Biochemist: The target is a BON domain-containing protein from Ahrensia: MVYKEPEFFGEPAGAAKGYEAKLEAQIAEALAVDGRVDAVDVEVTVTSGGHVILSGYLSQATEVQRCLDIASAVNGVENVQSHISIRVSNIVPE

The starting antibody Fv is: VH: QVQLVQSGAEVKKPGASVKVSCKASGFSFGDSKLHWVRQAPGQRLEWMGWINLSGSLAIYDAKFQGRVTITRDTSASTAYMELSSLRSEDTAVYYCARLPGLRPERDVWGQGTLVTVSS VL: DIVMTQSPDSLAVSLGERATINCKSSQSLSFGPGIPDDLAWYQQKPGQPPKLLIYWAAYRLSGVPDRFSGSGSGTDFTLTISSLQAEDVAVYYCKQDDRVITFGGGTKVEIK

Where do they meet?

Structural biologist: VL faces the target helix bearing A15, Y19 and K22, which VH also reaches. VH covers D69 and A73 on another helix, plus the following loop. Binder residues carry VH or VL, target residues go unprefixed, and numbering is sequential along each chain. All structures and binding outcomes here are computed, not measured.

Biochemist: Would VH L57P + VL F31L + VL Y55R + VL Y59F make the complex more or less stable?

Structural biologist: Far less stable, by prediction, with no reliable pose. In the parent, our best design so far, VH L57 rests against D69 and A73, VL F31 against K22 and Q26, and both tyrosines lie by P12. Disturbing several patches together may be too much.

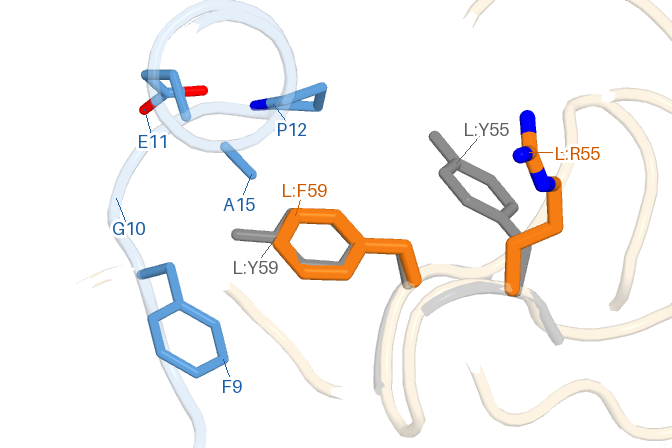
VL Y59F and VL Y55R overlaid on the parent's pose near P12 and A15, with old side chains gray, new ones orange and target residues blue. Dashes in these pictures mark polar contacts in a single prediction; the discussion ignores those that don't recur across predictions.

Biochemist: How does VH S56E + VH L57N + VL F31Y + VL Y55Q affect the bound state?

Structural biologist: It is predicted to be greatly destabilised, and the binder's placement is uncertain. VH S56 hydrogen-bonds to D69 in the parent, so glutamate might bring like charges together, though any of the four could contribute.

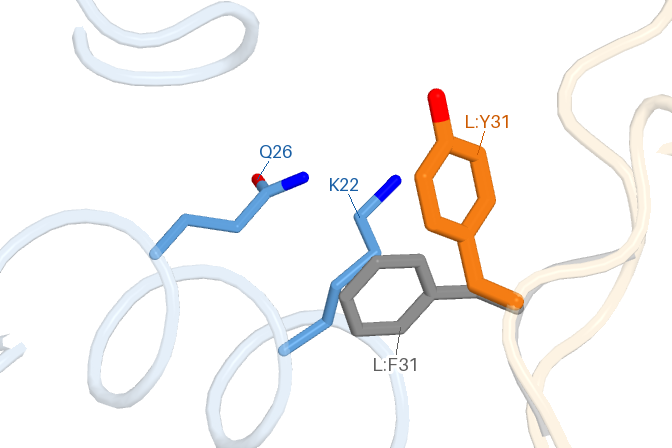
VL F31Y overlaid on the parent's pose beside K22 and Q26.

Biochemist: Does VH G30L + VL W56A + VL A58Y + VL R99D hold the target more tightly?

Structural biologist: Seemingly not; its predicted grip loosens sharply, and no dependable pose emerges. Of these positions, only VL W56 makes substantial contact in the parent, covering A15, A16 and Y19. Alanine probably cannot replace that broad ring.

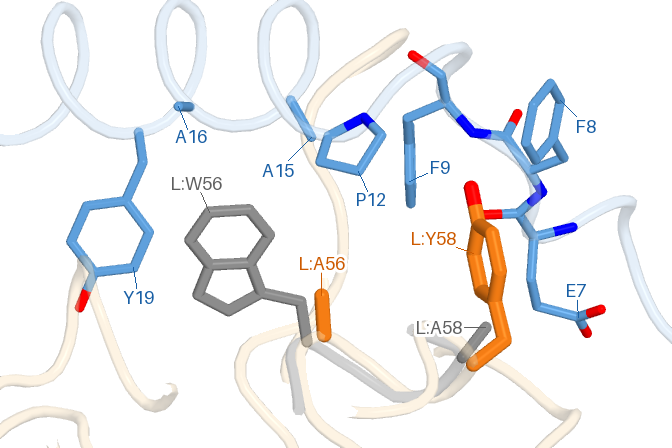
VL W56A and VL A58Y overlaid on the parent's pose near A15, A16 and Y19.

Biochemist: Is VL I35V + VL D97T beneficial, detrimental or neutral?

Structural biologist: Beneficial in the prediction, so this becomes the parent. The smaller valine still fits against G18 and K22, while VL 97 trades hydrogen bonds to N75 for packing. Shedding a charge may make burial cheaper, but neither replacement is tested alone.

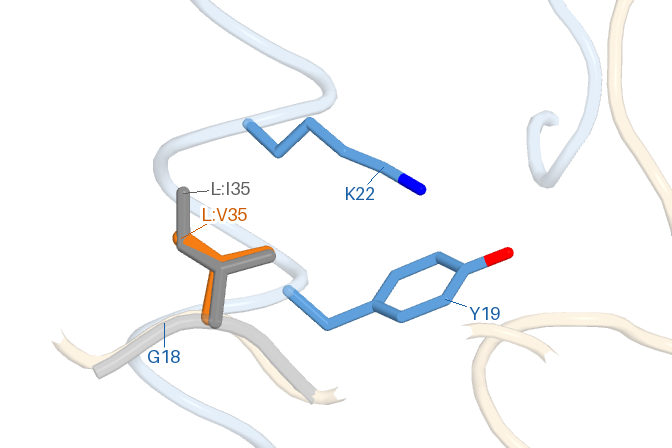
VL I35V beside G18, Y19 and K22.

Biochemist: After VH L99F + VL F31Q + VL Y59L, is binding more or less avid?

Structural biologist: Less avid, as modelled. Glutamine only grazes Y19 and K22, whereas the VL F31 ring lies along K22, A25 and Q26. VL L59 keeps P12 but loses F8 and A15, and the pose shifts. Lost aromatic packing may outweigh a new hydrogen bond from VH N52 to D69.

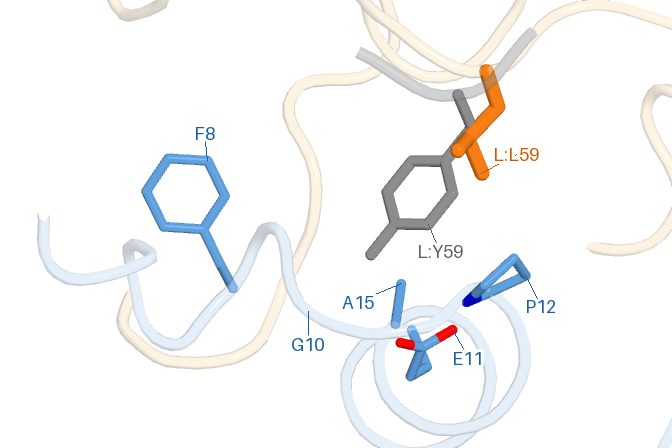
VL Y59L near F8, P12 and A15.

Biochemist: Is VH L53G + VH G101L + VL V100G an upgrade over the parent?

Structural biologist: Yes, a predicted upgrade, and all three carry forward. VH 101 gives up a backbone hydrogen bond to E78 and nestles against Y19, N75 and G76. The backbones of VL G100 and VL T97 bond to N75, and VL D98 gains a salt bridge with K22. Together these plausibly repay the loss of VH L53's contact with N79.

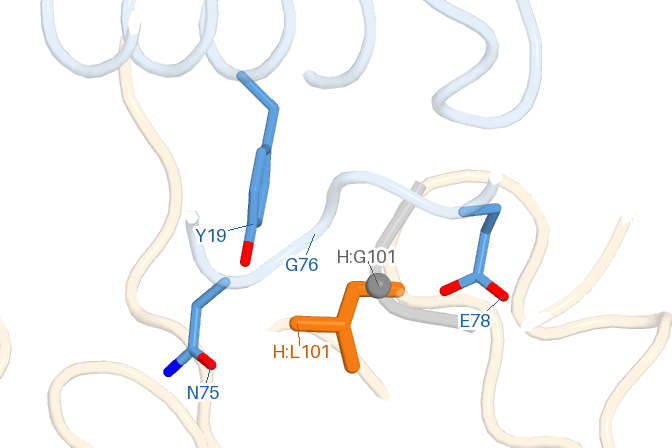
VH G101L among Y19, N75, G76 and E78.

Biochemist: With VH K33V + VH S56A + VL D38H, is the complex more or less stable?

Structural biologist: Much less stable, computationally. VH K33 hydrogen-bonds to the backbone of S72, V74 and V77, at a helix end where exposed carbonyls suit an ammonium group. Valine cannot do that. The bonds from VH S56 to Q65 and D69 and from VL D38 to Y19 also vanish, and the binder moves.

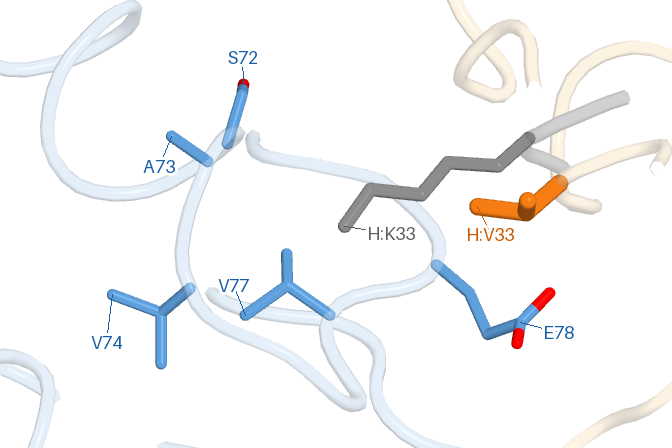
VH K33V beside S72, V74, V77 and E78.

Biochemist: What does VH D31Q + VL Y59I do to the bound state?

Structural biologist: Its predicted stability is essentially unaltered, so the parent stays. VH 31 swaps H51 for N79, and VL 59 lets go of P12, suggesting that these contacts are negotiable.

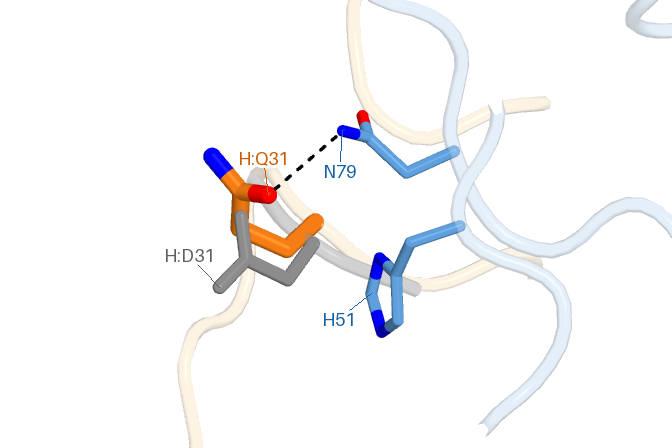
VH D31Q near H51 and N79.

Biochemist: Does VH K33L + VH L102I grip more tightly?

Structural biologist: Seemingly not; the modelled grip loosens. VH I102 retains Y19 and E20. VH L33 leans on V77 and E78 but lacks lysine's side-chain hydrogen bonds, and VH N52 and VH S56 lose their bonds too. Packing appears a poor substitute for that polar network.

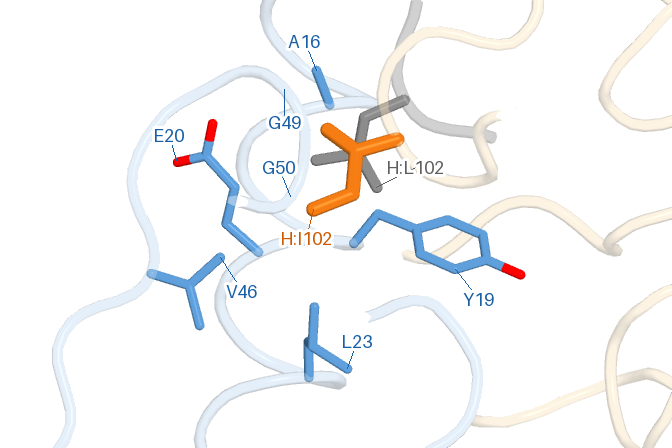
VH L102I near Y19, E20 and G50, with the parent overlaid on the new pose.

Biochemist: Choose a label for VL G34I + VL D38N + VL T97L: beneficial, detrimental or neutral.

Structural biologist: Detrimental, by prediction. VL N38 holds Y19 through a backbone hydrogen bond, without aspartate's packing, and VL 97 loses its bond to N75. Neighbouring residues gain contacts with Y19, apparently without making up the difference.

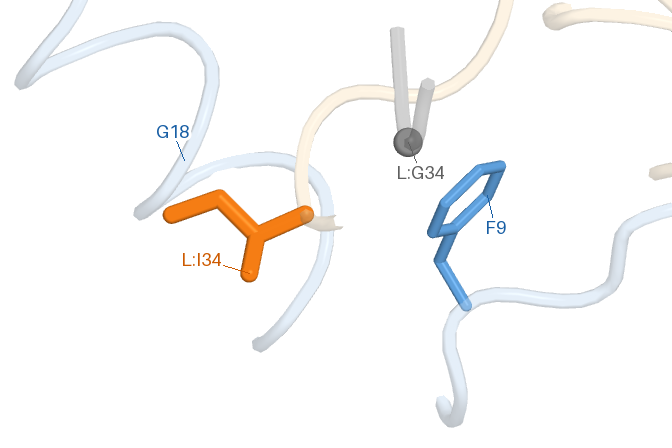
VL G34I near F9 and G18.

Biochemist: After VH S32H + VH K33Y + VH N52Y, does it bind more or less avidly?

Structural biologist: Far less avidly, the prediction says, with no trustworthy pose. Both VH K33 and VH N52 hydrogen-bond to S72 in the parent, and two bulky rings may crowd that spot.

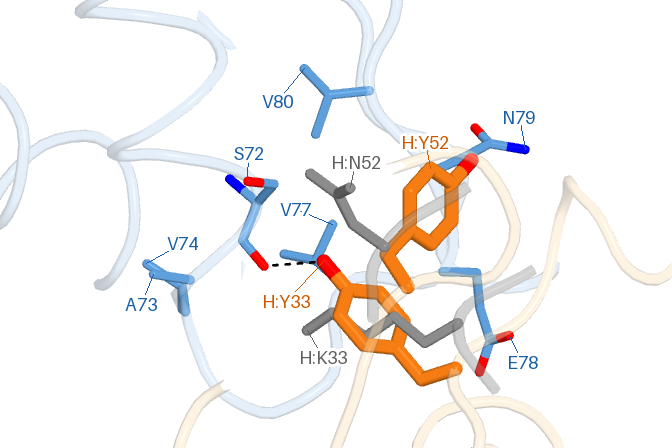
VH K33Y and VH N52Y near S72, V74 and V77.

Biochemist: Is VH D31E + VH L101A + VL Y55W + VL D98G an upgrade?

Structural biologist: Yes, a computed upgrade, and this step supplies the new parent. Framework residue VL W55 reaches F8 and P12, where tyrosine has no steady contact, and VH A101 still meets Y19. The new nonpolar packing may drive the gain, which comes despite losing the salt bridge from VL D98 to K22.

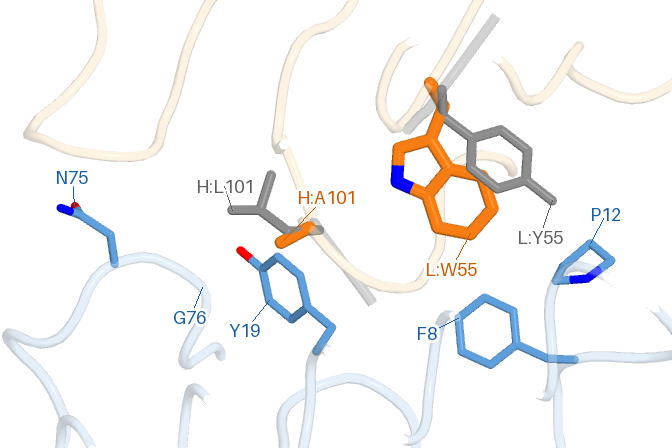
VH L101A and VL Y55W with F8, P12 and Y19.

Biochemist: Would VH K33V + VH P104L + VL P36I + VL G98N make the complex more or less stable?

Structural biologist: Far less stable, as predicted, and the binder cannot be placed reliably. Likely costs are the lysine's hydrogen bonds and the fit of VL P36 against A15 and Y19.

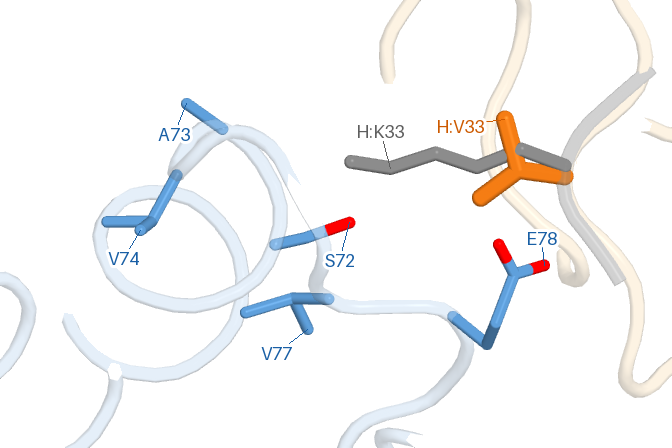
VH K33V overlaid on the parent's pose near S72, V74 and V77.

Biochemist: How would you characterise the bound state with VH P104S + VL F31H?

Structural biologist: Strongly destabilised, in the model. Histidine still meets K22, but the pose shifts, parting VH A101 from Y19 and VH S56 from Q65. VH P104 has no steady target contact, so it might matter by shaping its loop; the contacts leave the cause unresolved.

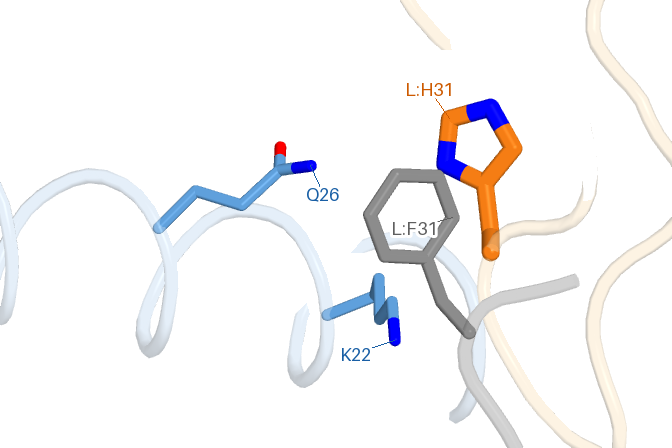
VL F31H beside K22 and Q26.

Biochemist: Does VL G34R + VL W56F + VL Y59L + VL T97Q hold on more tightly?

Structural biologist: Seemingly not; the expected grip stays similar, and the parent is kept. VL F56 still covers A15 and Y19, so a smaller aromatic ring may suffice. VL L59 settles against G10, while the other two only brush the target.

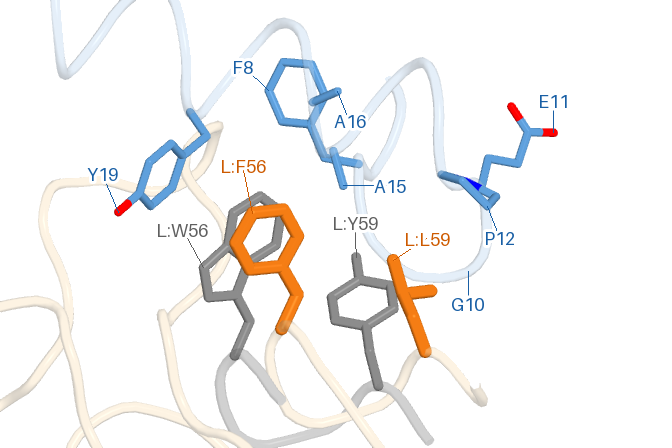
VL Y59L and VL W56F near G10, P12, A15 and Y19.

Biochemist: Is VH L102V + VH R103S beneficial, detrimental or neutral?

Structural biologist: Neutral by prediction, so neither is kept. Valine preserves contact with Y19 and G49, and serine's weaker touch on G49 seems to cost little.

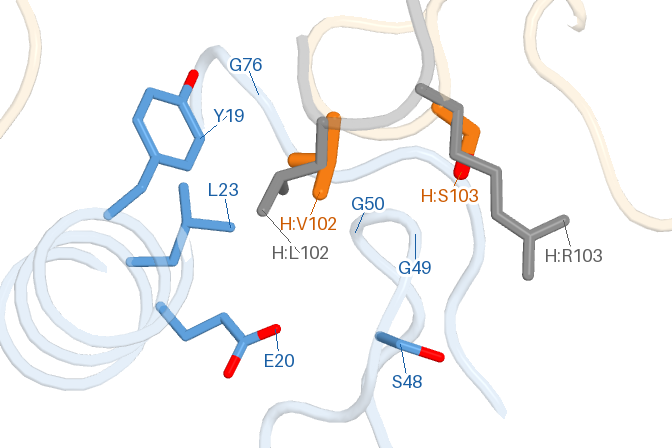
VH L102V and VH R103S near Y19, G49 and G50.

Biochemist: Which design is best overall?

Structural biologist: The one carrying VH D31E + VH L53G + VH G101A + VL I35V + VL Y55W + VL D97T + VL D98G + VL V100G. It is predicted to bind far better than the start, with a confidently modelled interface: VH: QVQLVQSGAEVKKPGASVKVSCKASGFSFGESKLHWVRQAPGQRLEWMGWINGSGSLAIYDAKFQGRVTITRDTSASTAYMELSSLRSEDTAVYYCARLPALRPERDVWGQGTLVTVSS VL: DIVMTQSPDSLAVSLGERATINCKSSQSLSFGPGVPDDLAWYQQKPGQPPKLLIWWAAYRLSGVPDRFSGSGSGTDFTLTISSLQAEDVAVYYCKQTGRGITFGGGTKVEIK

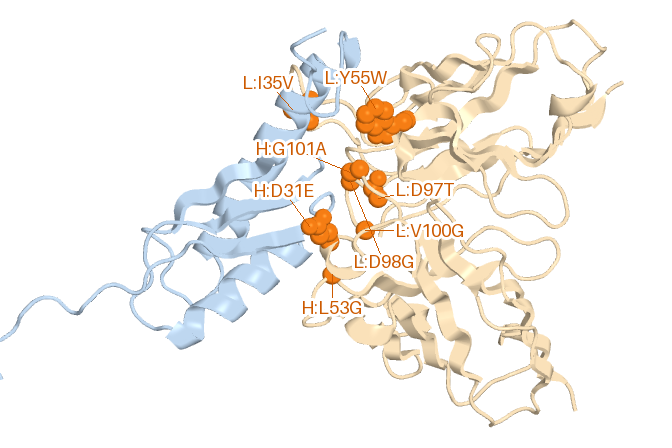
The final complex, with the target pale blue, the binder pale orange and side chains differing from the start as orange spheres.

Biochemist: So what does this target want from a binder?

Structural biologist: Every step combines replacements, so individual preferences are inferences. On the polar side, the predictions favor lysine at VH 33 for the backbone of S72, V74 and V77, with compact hydrogen-bonding partners nearby: VH N52 for S72, and VH S56 for Q65 and D69. VH W50 and VH L57 cover A73.

Around Y19 they favor aspartate at VL 38, proline at VL 36, an aromatic ring at VL 56 and aliphatic side chains at VH 101 and VH 102. Phenylalanine at VL 31 suits K22, and tryptophan at VL 55 suits F8 and P12. VH 31, VH 103 and VL 59 look more forgiving. The predictions argue against replacing VH K33, VH S56, VH L57, VH P104, VL F31 or VL D38, since every variant that does so fares worse.